Designing an antibody against the charged strands and tails of a UPF0145 protein

A surface rich in lysine, arginine and glutamate poses a chemical problem: its side chains are comfortable in water, and a binder must repay the cost of stripping that water away. Such was the site on the archaeal UPF0145 protein Pdsh_04455, formed from strands, loops and both ends of the chain. Nothing here was measured, and every structure and outcome is a computed prediction.

The target sequence was: MSDQEQRILLSTLEQLPGYRIVRVIGVVSASAVLAKHIGKDIVAFFRNMMGGEVKEYTEMLAEARDLALRRLAEKAREVGANAVLGLRISTSAISQYAAEVMVYGTAVVIKPSKEVP

The starting antibody Fv was: VH: DVQLQESGPSLVKPSQTLSLTCSVTGDSTNIKEQSWIRKFPGNRLEYMGYVLENGYTFYNPSLKSRISITRDTSKNQYYLDLNSVTTEDTATYYCANDYDDYWGQGTLVTVSA VL: DIVLTQSPATLSVTPGNSVSLSCRASQSVGKNLHWYQQKSHESPRLLIKYASTLESGIPSRFRGRGRGTRFRLSINSVETEDFGMYFCQQDKSEFDTFGGGTKLEIK

The two are predicted to dock like this:
Amino acid sequence: MSDQEQRILLSTLEQLPGYRIVRVIGVVSASAVLAKHIGKDIVAFFRNMMGGEVKEYTEMLAEARDLALRRLAEKAREVGANAVLGLRISTSAISQYAAEVMVYGTAVVIKPSKEVP
Amino acid sequence: DVQLQESGPSLVKPSQTLSLTCSVTGDSTNIKEQSWIRKFPGNRLEYMGYVLENGYTFYNPSLKSRISITRDTSKNQYYLDLNSVTTEDTATYYCANDYDDYWGQGTLVTVSA
Amino acid sequence: DIVLTQSPATLSVTPGNSVSLSCRASQSVGKNLHWYQQKSHESPRLLIKYASTLESGIPSRFRGRGRGTRFRLSINSVETEDFGMYFCQQDKSEFDTFGGGTKLEIK
Repeated sequence: MSDQEQRILLSTLEQLPGYRIVRVIGVVSASAVLAKHIGKDIVAFFRNMMGGEVKEYTEMLAEARDLALRRLAEKAREVGANAVLGLRISTSAISQYAAEVMVYGTAVVIKPSKEVP
Repeated sequence: DVQLQESGPSLVKPSQTLSLTCSVTGDSTNIKEQSWIRKFPGNRLEYMGYVLENGYTFYNPSLKSRISITRDTSKNQYYLDLNSVTTEDTATYYCANDYDDYWGQGTLVTVSA
Repeated sequence: DIVLTQSPATLSVTPGNSVSLSCRASQSVGKNLHWYQQKSHESPRLLIKYASTLESGIPSRFRGRGRGTRFRLSINSVETEDFGMYFCQQDKSEFDTFGGGTKLEIK
């Protein structure tokens, strides 16, 4: 079988132009956790961001976000969705040394709409 | 405009796999969906399934154990495989872009010994 | 599965007269009901989308109406090029279905 990888469309929009929702499956969520076990304090990092960008933490947050989005797409695929709509991203400290990047949205099946003149 | 053309064998033996190709030419930059529809003797139409631009597929439940729809985006080609055919699969097979109402001319496939 | 029942199965008409074709859905499809024409040896052609919206290039003698479970296609002053098969199709559900068709033939 010649399969192409099934891609999940991710969008913060609740409706996509040119598509219609044919099935609502439910909420899906995924997380990635940043943890620094070598003495760096993530809570202090968030409090002190007014002092300028720290590139190591910026890169770590971006990597965690991207991982969380990949995990979200995988969970959406597992439940038979082809899209996640109303996507939201949240970060929070869960301890002095750990932060969570969480993503969530509504897993749906979308299909192209016929064009209206 | 977009043109679609079905190609493949016109005769398939029972128990074999029916394999068809849909070739898409013309202005194909906004194709969101490709589907396969068949018309039986007696003029009944059956929607077989589709593939979306993001690779998502859906198959008619009555066919889902036997059907596969795939694509090759570098060639602008879409493929239908229907396993374990019987004489009841004799039909004219169409590929279509139902979103914009582009249809191929159809190809008659006869399943007989 | 949403079953579409078309009636009549065959409709004989003299050119110049008007006709009406029926399509009934087993459950509501809202306005997600479309009409196709298929002439002999041709591919299907979309006539009406979303129950009542005329497709570009289709003559105004074709008219669709309905919502929910009951739909009609009307042809005012049938012309000789109008003879052929007419199918309704729903895309409300993920699984599209067609009606069994109405054959429009010359009387």

Numbering is sequential along each chain, and antibody residues are labelled heavy-chain or light-chain. At the start, heavy-chain CDR2 lay against target Q6, R7, Y19, N82 and V109. Both chains flanked the target's tail from K111 to P117, while acidic residues of light-chain CDR3 paired with target R20, R23 and K111. Each step mutated the current lead, meaning the best design so far, and was judged against it.

Introduced together in the first step, heavy-chain Y56K and light-chain Y50F gave a predicted affinity that was severely compromised. The heavy-chain tyrosine had rested on target Q6, N82 and V109, and the light-chain tyrosine had hydrogen-bonded to the backbone of target K114. One mutation removed a ring and the other a hydroxyl, but the complex could not be modelled reliably, leaving the cause unresolved.

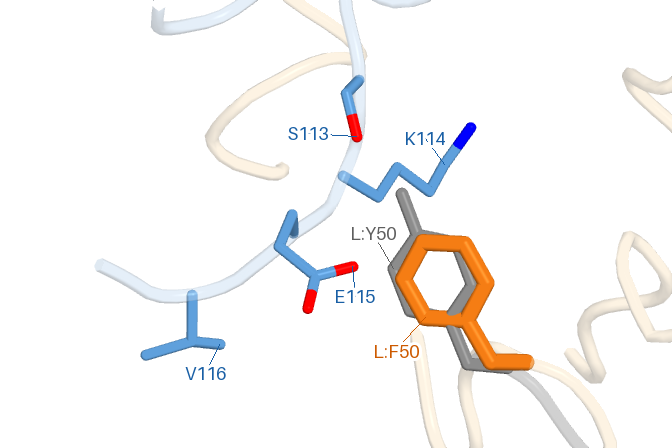
Light-chain Y50F is shown by target S113 to V116, with the old side chain gray, the new one orange and the target residues blue. Each close-up shows one of several predicted models, with close polar atoms joined by dashes; a bond that most other predictions lack is treated as absent in the text.

For this binder, heavy-chain Y50H with heavy-chain Y56F was predicted to be binding-neutral. The histidine gave up packing against target K111, while the phenylalanine kept target Q6 and N82 and exchanged V109 for I8. The hydroxyl of heavy-chain Y56 therefore seemed dispensable. The starting design remained the lead.

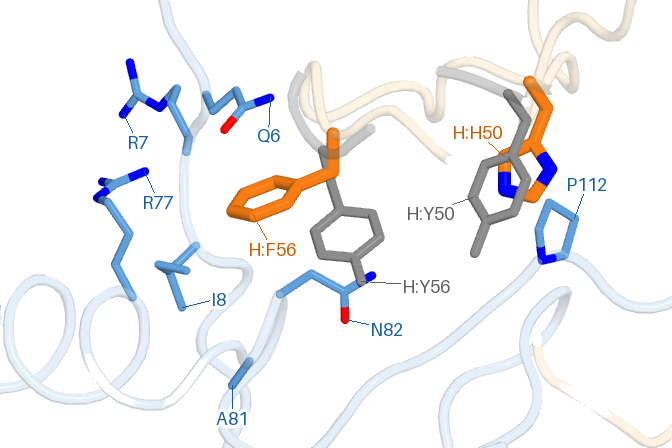
Heavy-chain Y56F and Y50H are shown with target Q6, I8, N82 and P112.

Here heavy-chain D98G kept predicted binding steady and was not retained. A salt bridge to target K114 gave way to a hydrogen bond from the glycine backbone, and heavy-chain Y99 settled against the same lysine. That charge pair was apparently replaceable.

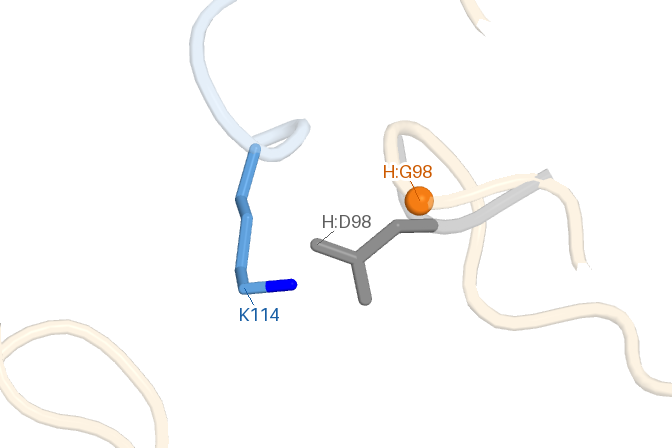
Heavy-chain D98G is shown beside target K114.

With heavy-chain Y99R and light-chain E94M, the modelled association seemed to hold. The arginine only grazed the target's tail, where tyrosine had lain against P112, S113 and E115. The methionine traded contact with target V22 and a salt bridge to R23 for packing on V109. Gains may have offset losses, and neither mutation was kept.

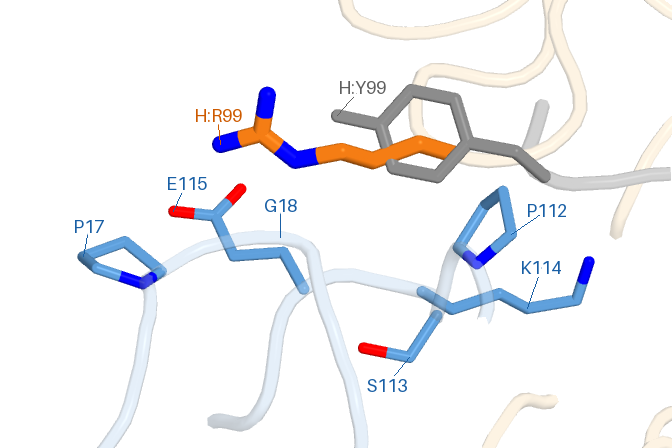
Heavy-chain Y99R is shown with target P17, G18 and P112 to E115.

Once heavy-chain E33P and D98K were made, the binder was expected to grip far more loosely than the current lead. The original residues had met target P112 and K114, respectively, and no dependable structure emerged for the mutant. Proline may have distorted its loop, or the new lysine may have repelled target K114.

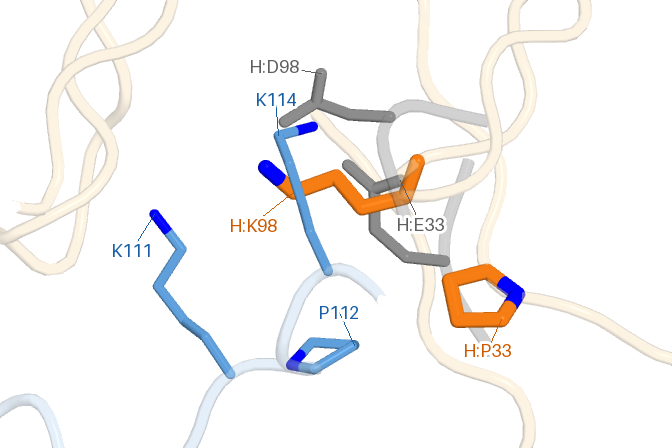
Heavy-chain D98K and E33P are shown with target K111, P112 and K114.

The mutant carrying heavy-chain N54Q and Y99N was classed as affinity-enhancing in the prediction, and became the lead. Glutamine preserved the backbone pairing with target R7. Its longer side chain left the backbones of target R7 and N82, instead lying along R7 and L9 and hydrogen-bonding to Y19. Heavy-chain N99 merely brushed the tail, so the glutamine's reach was the likelier benefit, although it was never tested alone.

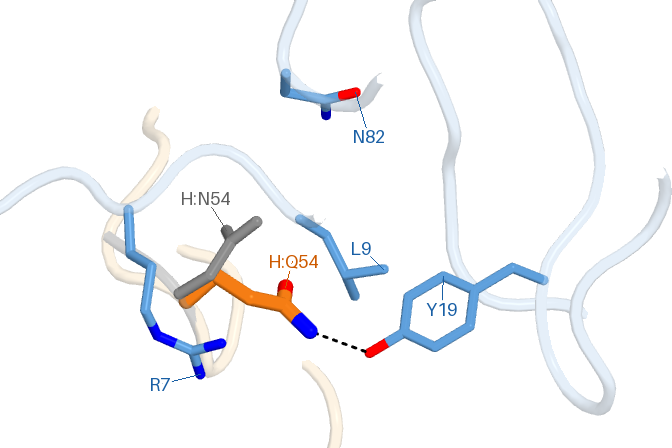
Heavy-chain N54Q is shown with target R7, L9, Y19 and N82.

Introduced into this new lead, heavy-chain D98L gave an improved predicted affinity and was carried forward. The backbone hydrogen bond to target K114 survived and the salt bridge disappeared. Elsewhere, heavy-chain Y56 gained packing on target V109, and the heavy-chain framework approached target D3. Leucine itself added no contact. Since glycine had brought no gain, its bulk may have helped shape the loop.

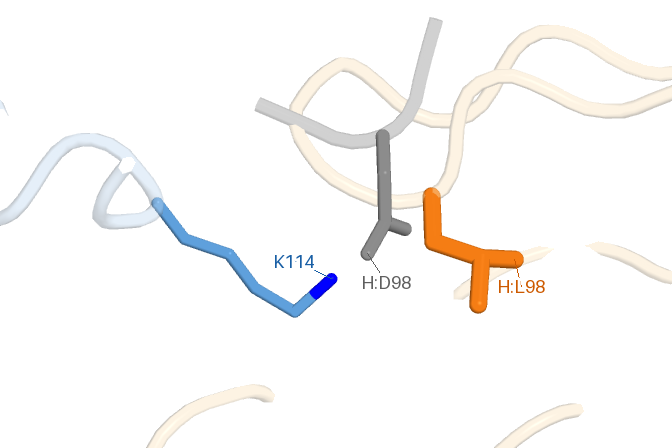
Heavy-chain D98L is shown beside target K114.

For this binder, light-chain S93T was computed to be binding-neutral, and the lead stood. Serine had scarcely reached target V22 and K111, whereas the threonine backbone hydrogen-bonded to K111. Losing the bonds from light-chain Y36 to target K114 and from heavy-chain T73 to target D3 may have cancelled that gain.

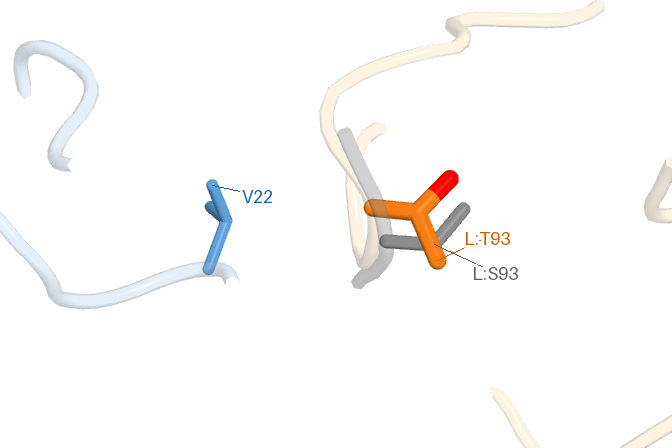
Light-chain S93T is shown near target V22.

Here light-chain K49H, D91W and S93F together lowered predicted binding. Histidine lost the lysine's packing on target K114 and its hydrogen bond to the E115 backbone. Tryptophan stayed against target R20 but could not form a salt bridge, and phenylalanine made only glancing contact. The rings seemed poor compensation for the polar interactions removed.

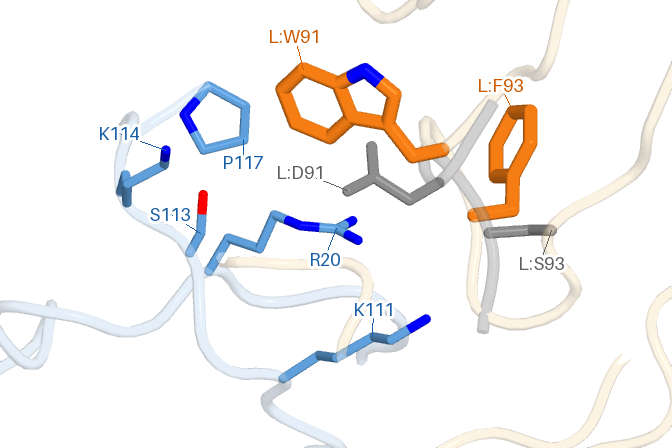
Light-chain D91W and S93F are shown with target R20, K111 and K114.

With heavy-chain E53V and N99I, the computed association appeared unchanged, and both were set aside. Valine lost the hydrogen bond to target Y19. Isoleucine lay against target P112 and S113 without the asparagine's bonds to the tail backbone, suggesting that nonpolar contact could substitute there. Light-chain D91 also lost its salt bridge to target R20, with no net penalty.

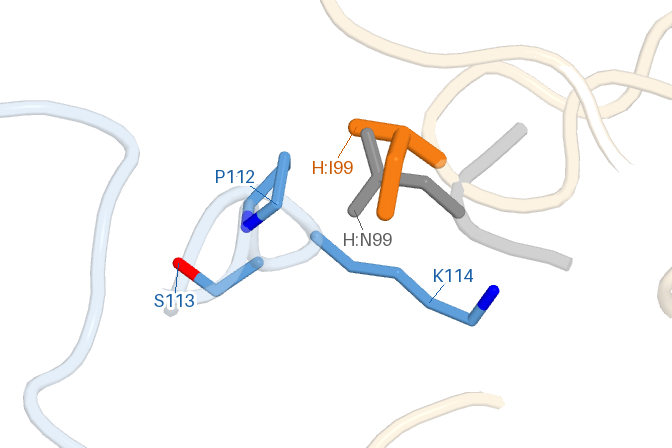
Heavy-chain N99I is shown with target P112, S113 and K114.

Once heavy-chain N99R and light-chain T53A were made, the binder was predicted to grip about as tightly as the current lead, which stayed in place. Arginine still met target P112 and the backbone of S113, and alanine still rested on target P117. Neither position seemed particular about side-chain size.

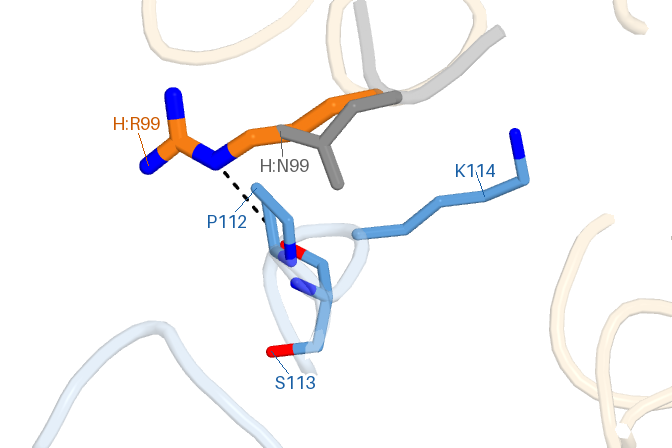
Heavy-chain N99R is shown with target P112, S113 and K114.

The prediction classed heavy-chain K32T with Y56S as strongly affinity-reducing. Threonine maintained the contact with target P112, but serine abandoned target Q6 and V109 and hardly reached N82. Loss of the ring was the more plausible cause, even though heavy-chain F58 picked up contact with target V109.

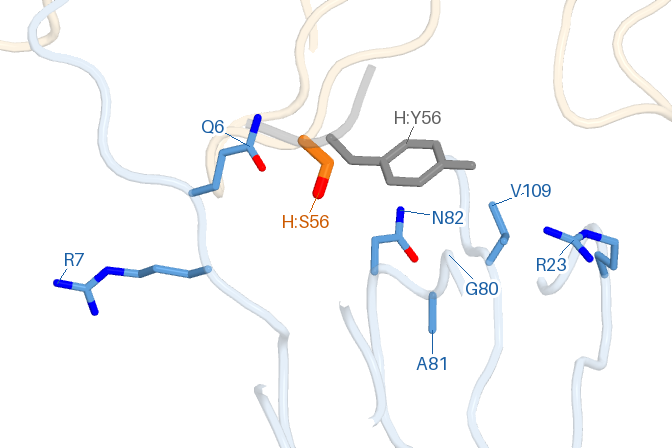
Heavy-chain Y56S is shown with target Q6, N82, V109 and their neighbours.

Introduced together, heavy-chain E33R, heavy-chain Q34L and light-chain S93T improved the predicted affinity, and all entered the lead. Arginine kept the packing on target P112 and extended it to K111, despite their like charges. Such long side chains can touch through their hydrocarbon stems. The threonine backbone again bonded to target K111, as did that of light-chain D91, while the leucine made no lasting contact. Because the threonine alone had been neutral, the heavy-chain mutations probably contributed, though their shares could not be separated.

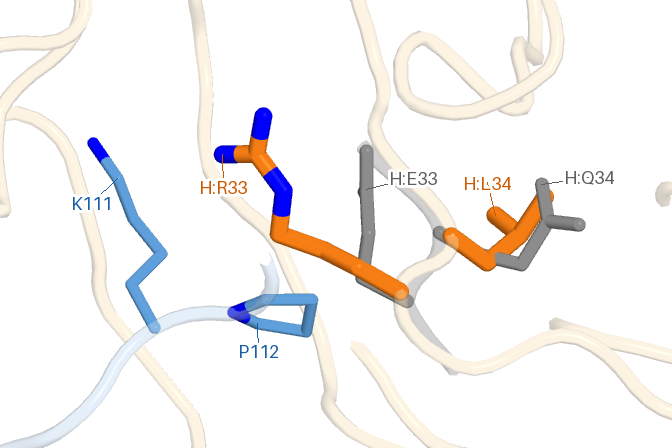
Heavy-chain E33R and Q34L are shown with target K111 and P112.

For this binder, heavy-chain Y56T with light-chain N32D was predicted to hinder binding. Threonine hydrogen-bonded to target Q6, and aspartate gained a salt bridge to target R20. However, the tyrosine's packing on target Q6 and V109 vanished, and heavy-chain Q54 slipped off target L9. New polar bonds apparently failed to repay the lost packing.

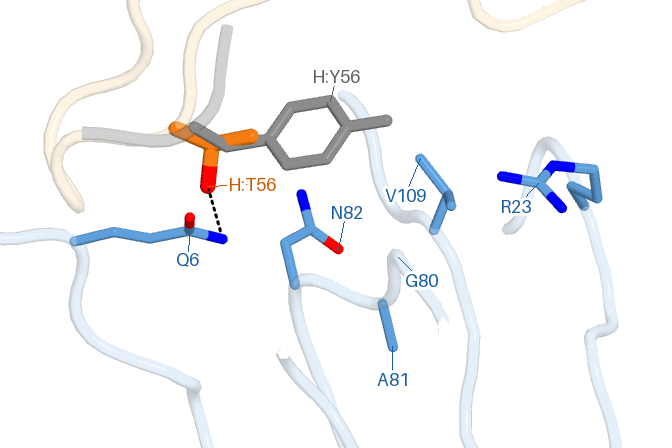
Heavy-chain Y56T is shown with target Q6, R23, N82 and V109.

Here heavy-chain E53V and light-chain D96E left computed binding steady and were not adopted. The longer acid preserved the salt bridge to target K111, while valine again gave up the hydrogen bond to target Y19 at no evident cost.

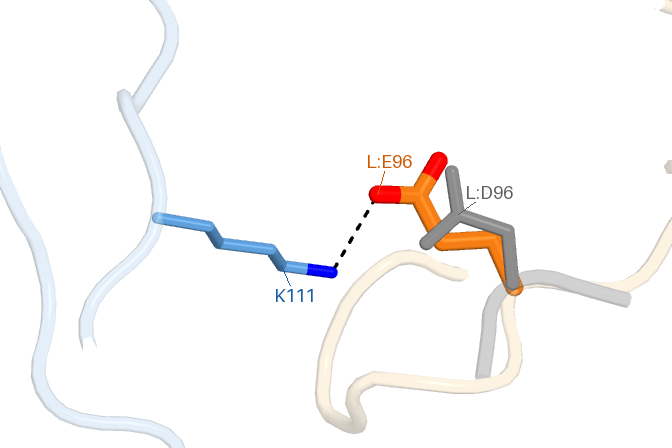
Light-chain D96E is shown beside target K111.

With heavy-chain E53V and L98R, the modelled association seemed to deteriorate sharply. Arginine formed a salt bridge to target E115 but lost the backbone hydrogen bond to K114, and heavy-chain R33 and Y50 came away from target K111. The valine, again without its bond to target Y19, had been tolerated in earlier pairings. Suspicion thus fell on the arginine, whose charge may have disturbed the seating of the target's lysines.

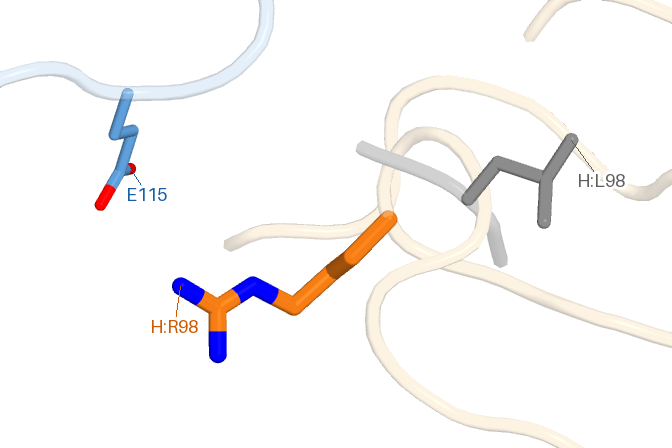
Heavy-chain L98R is shown by target E115, with the old binder laid onto the new pose.

Once heavy-chain Y50L was made, the binder was expected to grip more loosely than the current lead. Leucine only skimmed target K111, and heavy-chain R33 also lost its hold there. New contacts from heavy-chain Y56 and F58 did not make up the difference. Histidine had been tolerated here in an earlier background without packing on that lysine, so a flat ring may have mattered beyond this contact.

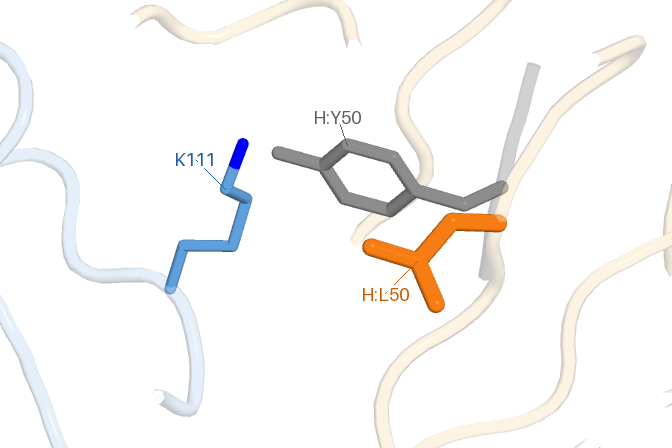
Heavy-chain Y50L is shown beside target K111.

The mutant combining heavy-chain Y56H with light-chain N32D and E94Q was predicted to be strongly affinity-reducing. Histidine retained target N82 but not Q6 or V109, glutamine lost the salt bridge to target R23, and aspartate found no stable partner. Reduced packing and the missing charge pair could both have contributed.

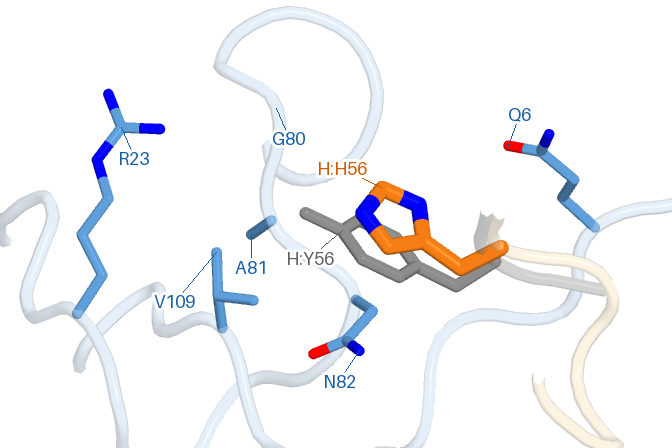
Heavy-chain Y56H is shown with target Q6, R23, N82 and V109.

The best design overall carried heavy-chain E33R, Q34L, N54Q, D98L and Y99N, together with light-chain S93T. It was predicted to bind far better than the start, and its interface was modelled with confidence.

Its sequence was: VH: DVQLQESGPSLVKPSQTLSLTCSVTGDSTNIKRLSWIRKFPGNRLEYMGYVLEQGYTFYNPSLKSRISITRDTSKNQYYLDLNSVTTEDTATYYCANLNDDYWGQGTLVTVSA VL: DIVLTQSPATLSVTPGNSVSLSCRASQSVGKNLHWYQQKSHESPRLLIKYASTLESGIPSRFRGRGRGTRFRLSINSVETEDFGMYFCQQDKTEFDTFGGGTKLEIK

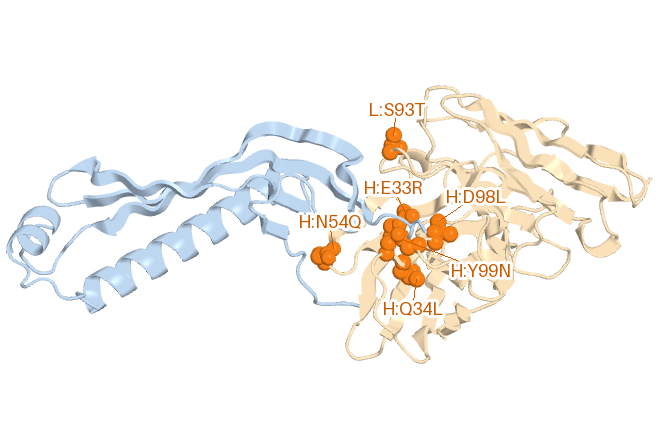
The final complex is shown with the target pale blue, the binder pale orange and the side chains that differ from the start as orange spheres.

On the heavy chain, the predictions favored a six-membered aromatic ring at position 56, against target Q6 and N82. Every step placing lysine, serine, threonine or histidine there fared worse, although each included other mutations. They also favored tyrosine over leucine at heavy-chain 50, beside target K111, and leucine at heavy-chain 98, with its backbone bonded to target K114. Heavy-chain Q54, reaching target R7, L9 and Y19, and heavy-chain R33, lying on target K111 and P112, were favored as parts of combinations.

On the light chain, the favored design held the target's tail with H34, Y36, K49 and Y50, and offered acids at 91, 94 and 96 to target R20, R23 and K111, though not every salt bridge appeared essential. Heavy-chain 53 and 99 and light-chain 53 tolerated change. The predictions argued against a positive charge at heavy-chain 98, against putting rings at light-chain 49, 91 and 93 together, and against giving up aromatic packing to gain a polar bond.